Biochemist: This site on a DUF2249 domain-containing protein from Alphaproteobacteria mixes hydrophobic side chains with charged ones. How does a binder cover the greasy parts without stranding a charge away from water? We begin with a 92-residue minibinder.

Target: MSSEVPGSSWQDADGLHVDTRGLHPPDPMVAILWHIGRPGQFGPITAYFDRNPIFLLPELEELGWRYEYAMCEPDGVRLILRAAT

Starting binder: SRRKRARIRREARRLVREGASLPALQRIGEKFLERFQAALPEGVPNPSVTLAQLEDAYSFFLYRLREASRAGGEAETLAAFERFFDAVEALN

Modelled complex:
């Protein structure tokens, strides 16, 4: 068992990337909430979704995170997430 | 109709305050979803996308409801419902 969180992630010069594409609901949202809840994580996080995660957005705001839409891939949505403070 | 969904929202709040069981809370959430789906107009530009978004909302609602049952209380349970109801109504 290599991971307890759904999806895949990697780190590069732009920060953490979390790919939730191909996951069945609710796993895309669960994955993002797991990552932003980790101690010391303030973003930027680039999050990849199959479709607009509109139900995640109020959750992020309540947790003090901001989001911005990045350029979308042809069949998906990409968000850049950052802790507000 | 919007009036029928409003009644379901009020019933959900009542059930939460009464400490209803998790299955009962899940059933009222399902009733709201079913009523909304039944009211969707035929011929929407991309009904499969709308239905997928509804599945996302409901799946996350169930997740939040279970989390509230484990570690939360009345306030967390109520929040799970209100977020779900608002999310679904926003798809209109």
């Amino acid at each position: 068992m290599s991971s307890e969180v759904p999806g895949s992630s990697w780190q590069d010069a732009d920060g953490l990337h979390v790919d939730t594409r191909g996951l069945h609901p609710p796993d895309p949202m669960v994955a993002i909430l797991w990552h932003i809840g980790r101690p010391g994580q303030f973003g930027p996080i680039t999050a990849y979704f199959d479709r607009n995660p509109i139900f995640l957005l109020p959750e992020l705001e309540e947790l003090g995170w901001r989001y911005e839409y990045a350029m979308c891939e042809p069949d998906g949505v990409r968000l850049i997430l950052r802790a507000a403070t | 109709s919007r009036r029928k969904r409003a009644r379901i929202r009020r019933e959900a709040r009542r059930l939460v305050r009464e400490g209803a069981s998790l299955p009962a809370l899940q059933r009222i959430g399902e009733k709201f979803l079913e009523r909304f789906q039944a009211a969707l107009p035929e011929g929407v530009p991309n009904p499969s996308v709308t239905l997928a978004q509804l599945e996302d909302a409901y799946s996350f609602f169930l997740y939040r409801l279970r989390e509230a049952s484990r570690a939360g209380g009345e306030a967390e349970t109520l929040a799970a419902f209100e977020r779900f109801f608002d999310a679904v109504e926003a798809l209109n």

Structural biologist: All the structures and binding outcomes here are computed predictions, not measurements. Each mutant is compared with the baseline, the best design so far.

Biochemist: On binder helix 3, Ser59 touches target Pro25 and Pro26, and Tyr63 touches target Pro26 and Val30. Will the target be bound less tightly after S59A+Y63W?

Structural biologist: No, more tightly in the prediction, so both substitutions enter the baseline. Ala59 and Trp63 keep those partners. Losing a hydroxyl and enlarging a ring may both suit this nonpolar patch, but this mutant cannot separate them.

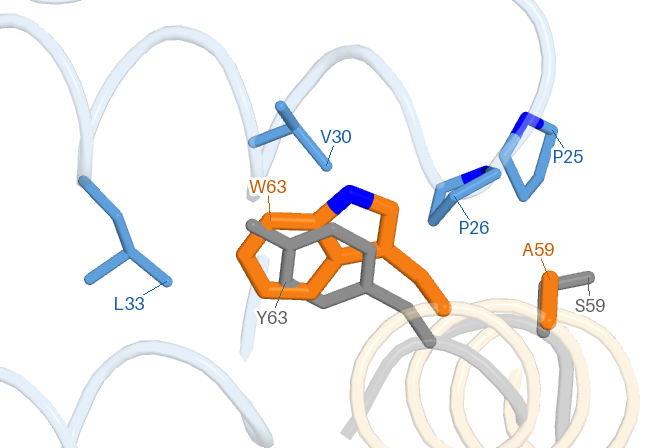
S59A+Y63W near target Pro25, Pro26, Val30 and Leu33, with old side chains gray, new ones orange and target residues blue. In every panel, a dashed line is a polar contact in that particular model; a bond that most other predictions lack is treated as absent in the text.

Biochemist: Binder Ala52 meets target Arg51, and Leu91, on binder helix 4, meets target Phe55. Would A52Y+L91N count as affinity-maturing?

Structural biologist: No, it erodes predicted affinity. Tyr52 still meets Arg51, while Asn91 only grazes target Ile54 and Phe55. Lost hydrophobic cover is a plausible cause, though the tyrosine may contribute.

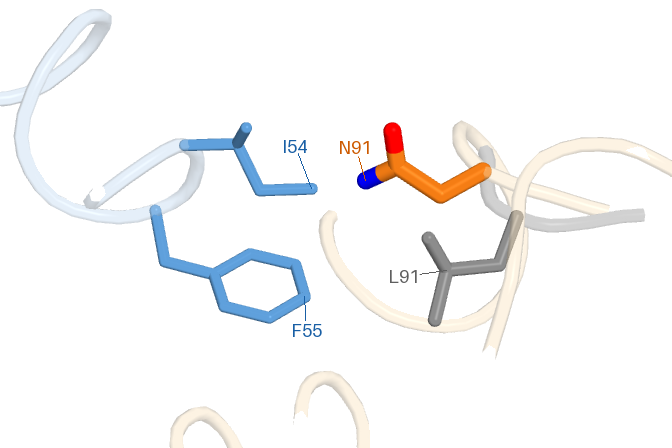
L91N beside target Ile54 and Phe55.

Biochemist: Arg64, on binder helix 3, forms a salt bridge with target Glu59. What is your best estimate for R64H?

Structural biologist: It greatly strengthens binding, by this estimate, and is carried forward. His64 lies against Glu59 and hydrogen-bonds to it, while binder Phe60 gains contact with target Phe55. The shorter side chain may let the surfaces settle together better.

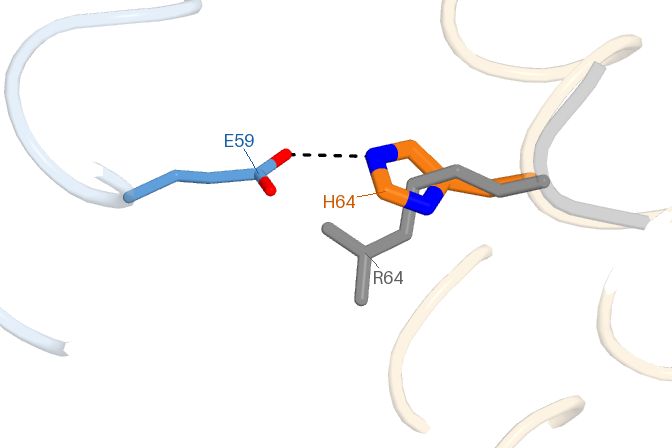
R64H beside target Glu59.

Biochemist: Binder Gln53 touches target Ile54 and Phe55, while Arg83, on binder helix 4, forms salt bridges with target Glu59 and Glu62. Does Q53I+R83K loosen binding?

Structural biologist: Yes, predicted binding is far looser. Ile53 retains only Phe55, and Lys83 keeps both bridges. The lost Ile54 contact or altered bridge geometry could be responsible.

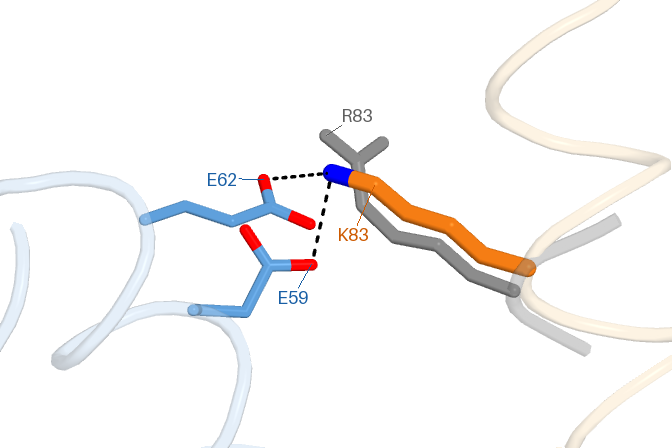
R83K with target Glu59 and Glu62.

Biochemist: Phe60, on binder helix 3, sits among target Pro26, Met29, Leu33, Phe55 and Glu59. Would F60Y mature affinity?

Structural biologist: No, modelled affinity falls. Tyr60 picks up target Pro25 but loses Leu33 and Glu59. Its hydroxyl probably fits poorly in these largely nonpolar surroundings and shifts the ring.

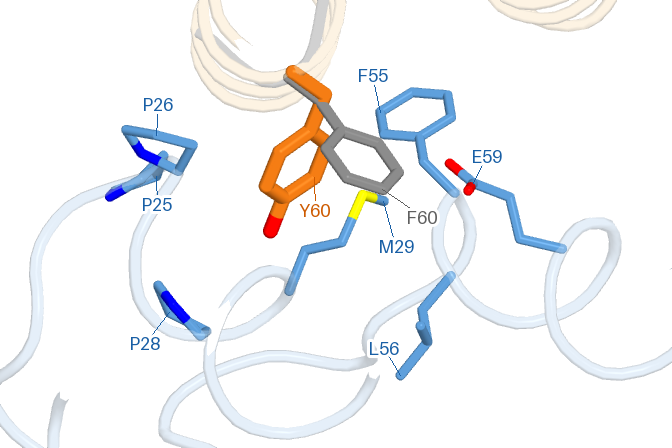
F60Y among target Pro25, Pro26, Met29, Phe55 and Glu59.

Biochemist: Back to binder Ala52, on helix 3 against target Arg51. Does A52E strengthen, weaken or preserve binding?

Structural biologist: It roughly preserves it, by this estimate, and the baseline keeps alanine. Glu52 touches Arg51 without forming a salt bridge, so an opposite charge nearby is apparently not enough.

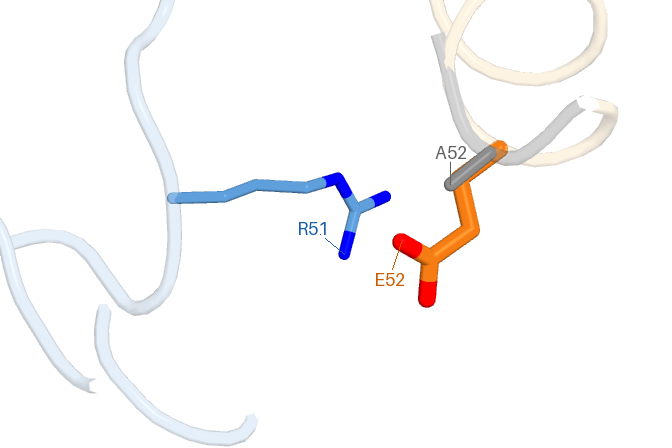
A52E beside target Arg51.

Biochemist: Ala57, on binder helix 3, rests against target Phe55. Will the target be held less tightly after A57V?

Structural biologist: Yes, far less tightly in the prediction, which yields no reliable bound arrangement. I suspect the branched valine needs more room than Phe55 leaves.

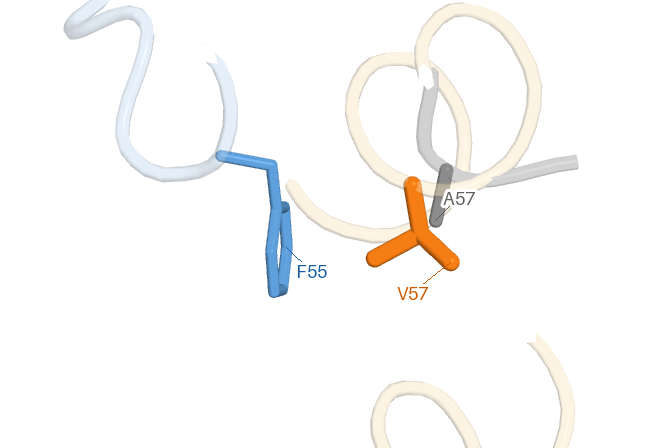
A57V beside target Phe55.

Biochemist: Binder Glu55 just brushes target Pro25, and binder Arg83 bridges the two target glutamates. Is E55D+R83A affinity-maturing?

Structural biologist: No, computed affinity drops sharply, and the binder cannot be placed with confidence. Alanine cannot make those salt bridges, a plausible cost, but the shortened acid may matter too.

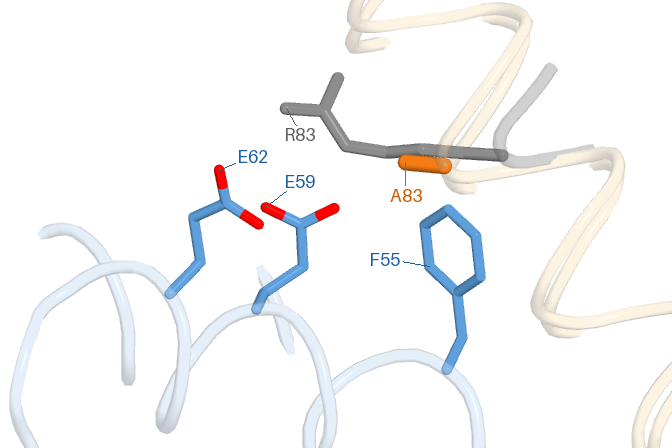
R83A with target Phe55, Glu59 and Glu62.

Biochemist: And your estimate for E55A alone, at that glancing contact with target Pro25?

Structural biologist: Binding is expected to weaken. Ala55 has no consistent partner on the target, though so faint an original contact hardly explains the loss.

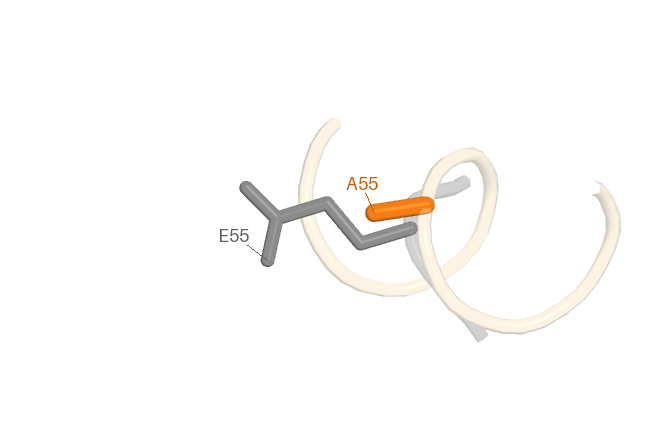
E55A, with no target residue close enough to draw.

Biochemist: Ala87, on binder helix 4, also touches target Phe55. Is binding looser with A87I?

Structural biologist: Yes, looser as modelled. Ile87 still touches Phe55 and gains no new partner, so its bulk may simply crowd the ring.

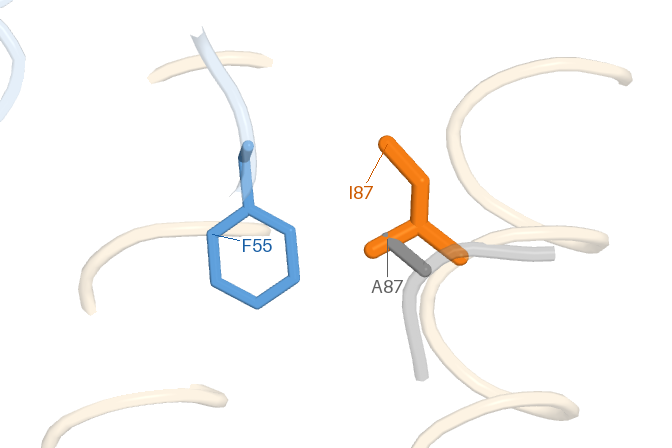
A87I beside target Phe55.

Biochemist: Binder Trp63 now covers target Pro26, Val30 and Leu33. Would the reversion W63Y mature affinity?

Structural biologist: No, it severely erodes predicted affinity. Tyr63 keeps Pro26 and Val30 but misses Leu33, and binder Phe60 loses Pro26. This isolates the value of tryptophan in this baseline, probably because its larger ring system spans the patch.

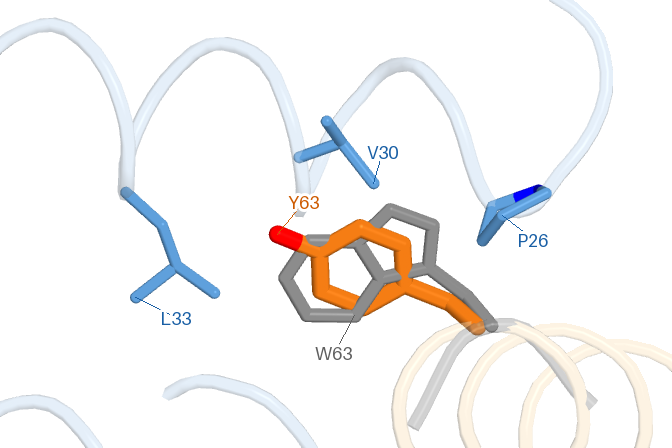
W63Y with target Pro26, Val30 and Leu33.

Biochemist: Asp56, on binder helix 3, forms a salt bridge with target Arg51 and touches target Phe55, while binder Arg83 pairs with the target glutamates. How would you judge D56E+R83Y?

Structural biologist: Much weaker, by this estimate, with no trustworthy docking. Lengthening one charged residue and neutralizing another could disturb both sets of salt bridges, but their shares are unknown.

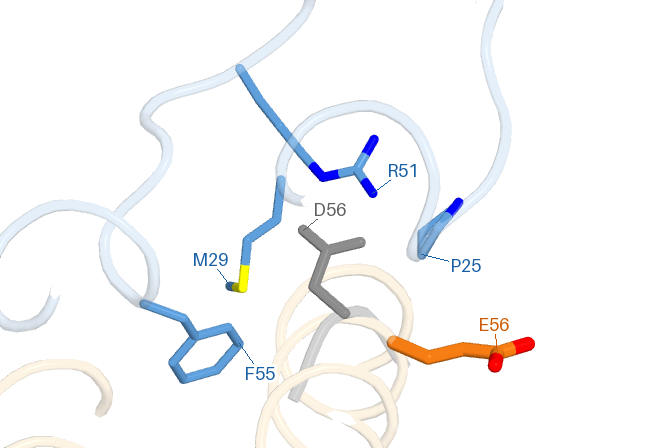
D56E with target Pro25, Met29, Arg51 and Phe55.

Biochemist: Returning to binder Ala87 against target Phe55, will A87T loosen the hold?

Structural biologist: Yes, greatly, in the prediction. Thr87 keeps Phe55, but binder Phe60 and Arg83 lose their packing against target Glu59. Together with isoleucine, this suggests that branching near the backbone fits badly, with the hydroxyl perhaps adding a penalty.

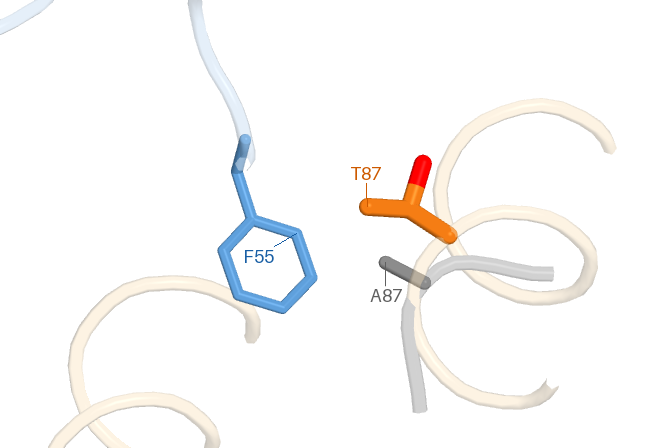
A87T beside target Phe55.

Biochemist: Would W63L be affinity-maturing, where the binder's tryptophan spans target Pro26, Val30 and Leu33?

Structural biologist: No, expected affinity is far lower, and the binder's placement becomes uncertain. Hydrophobicity alone seems insufficient, since leucine lacks the broad, flat face of an indole.

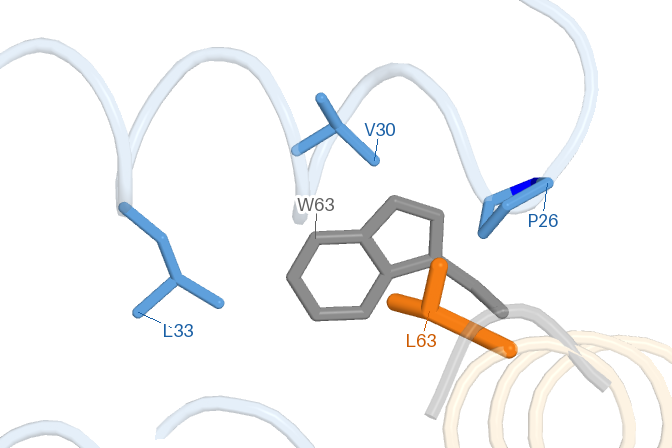
W63L with target Pro26, Val30 and Leu33.

Biochemist: Binder Glu55 skims target Pro25, and binder Asp56 engages target Arg51 and Phe55. What is your estimate for E55L+D56I?

Structural biologist: A large predicted weakening, and no convincing complex emerges. Replacing both acids with hydrocarbon may leave Arg51 without a countercharge, though neither substitution can be blamed alone.

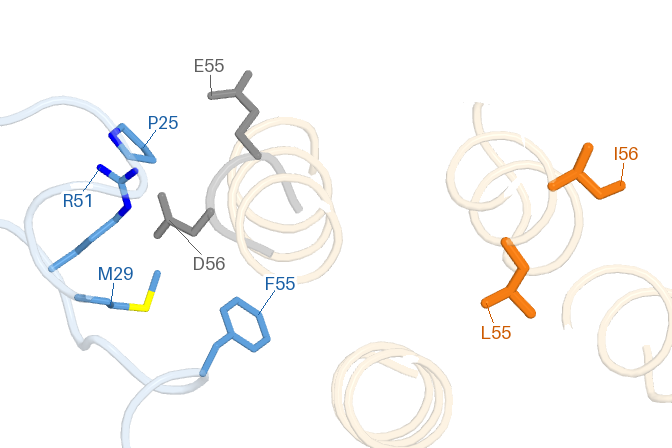
E55L+D56I laid onto the baseline's pose, with target Pro25, Met29, Arg51 and Phe55.

Biochemist: Consider binder Ala57 again, against target Phe55. Will the target be bound less tightly after A57G?

Structural biologist: No, more tightly as computed, and Gly57 joins the baseline. It only grazes target Met29 and Phe55, but binder Phe84 and Val88 now reach Phe55, while binder Gln53 and Asp56 let go of it. Binder Phe60 trades target Glu59 for Val30. Removing the methyl seems to let Phe55 settle toward helix 4, which also fits the valine result.

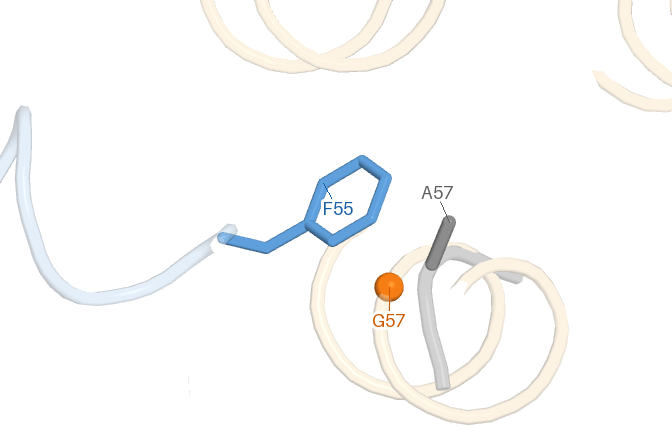
A57G beside target Phe55.

Biochemist: Binder Phe60 now contacts target Pro26, Met29, Val30, Leu33, Phe55 and Leu56, and binder Arg83 still bridges the target glutamates. Does F60A+R83K mature affinity?

Structural biologist: No, modelled affinity declines. Ala60 reaches only Met29, while Lys83 keeps both bridges. Binder Val49, Trp63 and His64 gain packing against target Ile54, Met29 and Glu59 respectively, but binder Phe84 loses Phe55. Those gains probably cannot replace the missing ring, although lysine may cost something too.

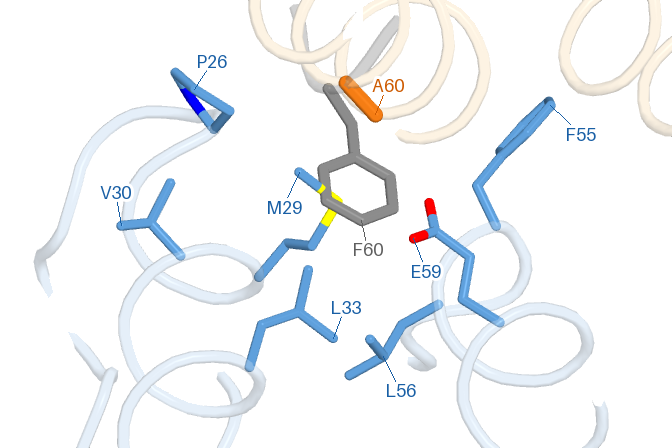
F60A among target Pro26, Met29, Val30, Leu33, Phe55 and Leu56.

Biochemist: Binder Asp56 now has just its salt bridge to target Arg51. Does D56E alone strengthen, weaken or preserve binding?

Structural biologist: It weakens it, by this estimate. Glu56 keeps the bridge and adds packing against target Pro25 and Arg51, so the contacts offer no clear explanation. The longer side chain may fit with more strain.

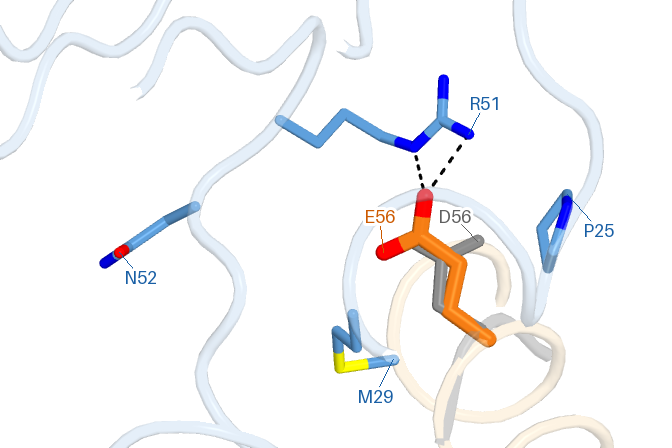
D56E with target Pro25, Met29, Arg51 and Asn52.

Biochemist: Binder His64 hydrogen-bonds to target Glu59, and binder Arg83 pairs with target Glu59 and Glu62. Is binding less tight after H64N+R83M?

Structural biologist: Yes, less tight in the prediction. Asn64 keeps the hydrogen bond, Met83 lies against target Pro58 and Glu59 without salt bridges, and binder Phe60 swaps target Val30 for Glu59. Lost charge pairing is a likely cause, though it is not isolated.

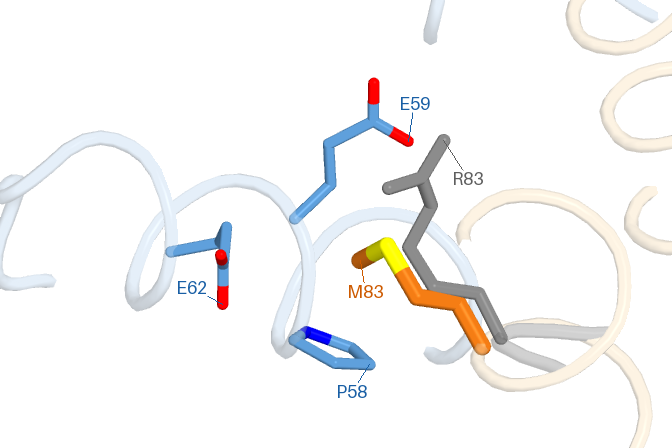
R83M with target Pro58, Glu59 and Glu62.

Biochemist: Which design comes out best overall?

Structural biologist: The one carrying A57G+S59A+Y63W+R64H. Its predicted binding is far better than that of the starting design, and its interface is modelled with confidence.

Final binder: SRRKRARIRREARRLVREGASLPALQRIGEKFLERFQAALPEGVPNPSVTLAQLEDGYAFFLWHLREASRAGGEAETLAAFERFFDAVEALN

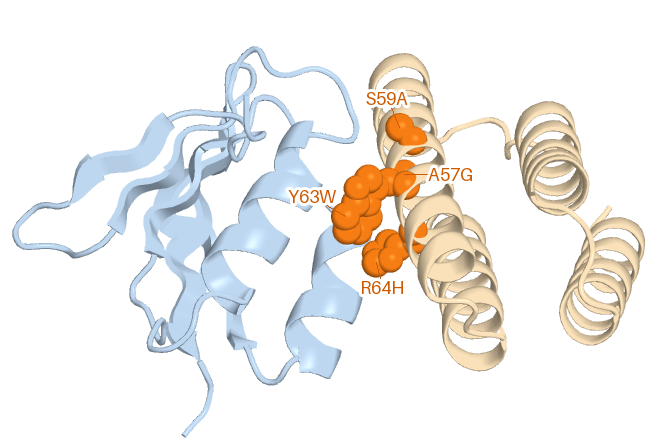
The final complex, with the target pale blue, the binder pale orange and side chains that differ from the start as orange spheres.

Biochemist: So what does this target want from a binder?

Structural biologist: The predictions favor an aromatic center, with binder Phe60 and Trp63 covering the hydrophobic surface around target Pro26, Val30 and Leu33, and binder Ala59 beside the target prolines. They also favor room for target Phe55: glycine at binder position 57 and alanine at 87, with binder Phe84, Val88 and Leu91 as a nonpolar lining.

For the charges, they favor binder Asp56 facing target Arg51, binder His64 hydrogen-bonding to target Glu59, and binder Arg83 bridging target Glu59 and Glu62, although Arg83 only ever changes alongside another residue. Binder Glu55 is worth keeping despite its faint contact. They argue against branched residues at binder positions 57 and 87, a hydroxyl on the ring at 60, a smaller side chain at 63 and a longer acid at 56.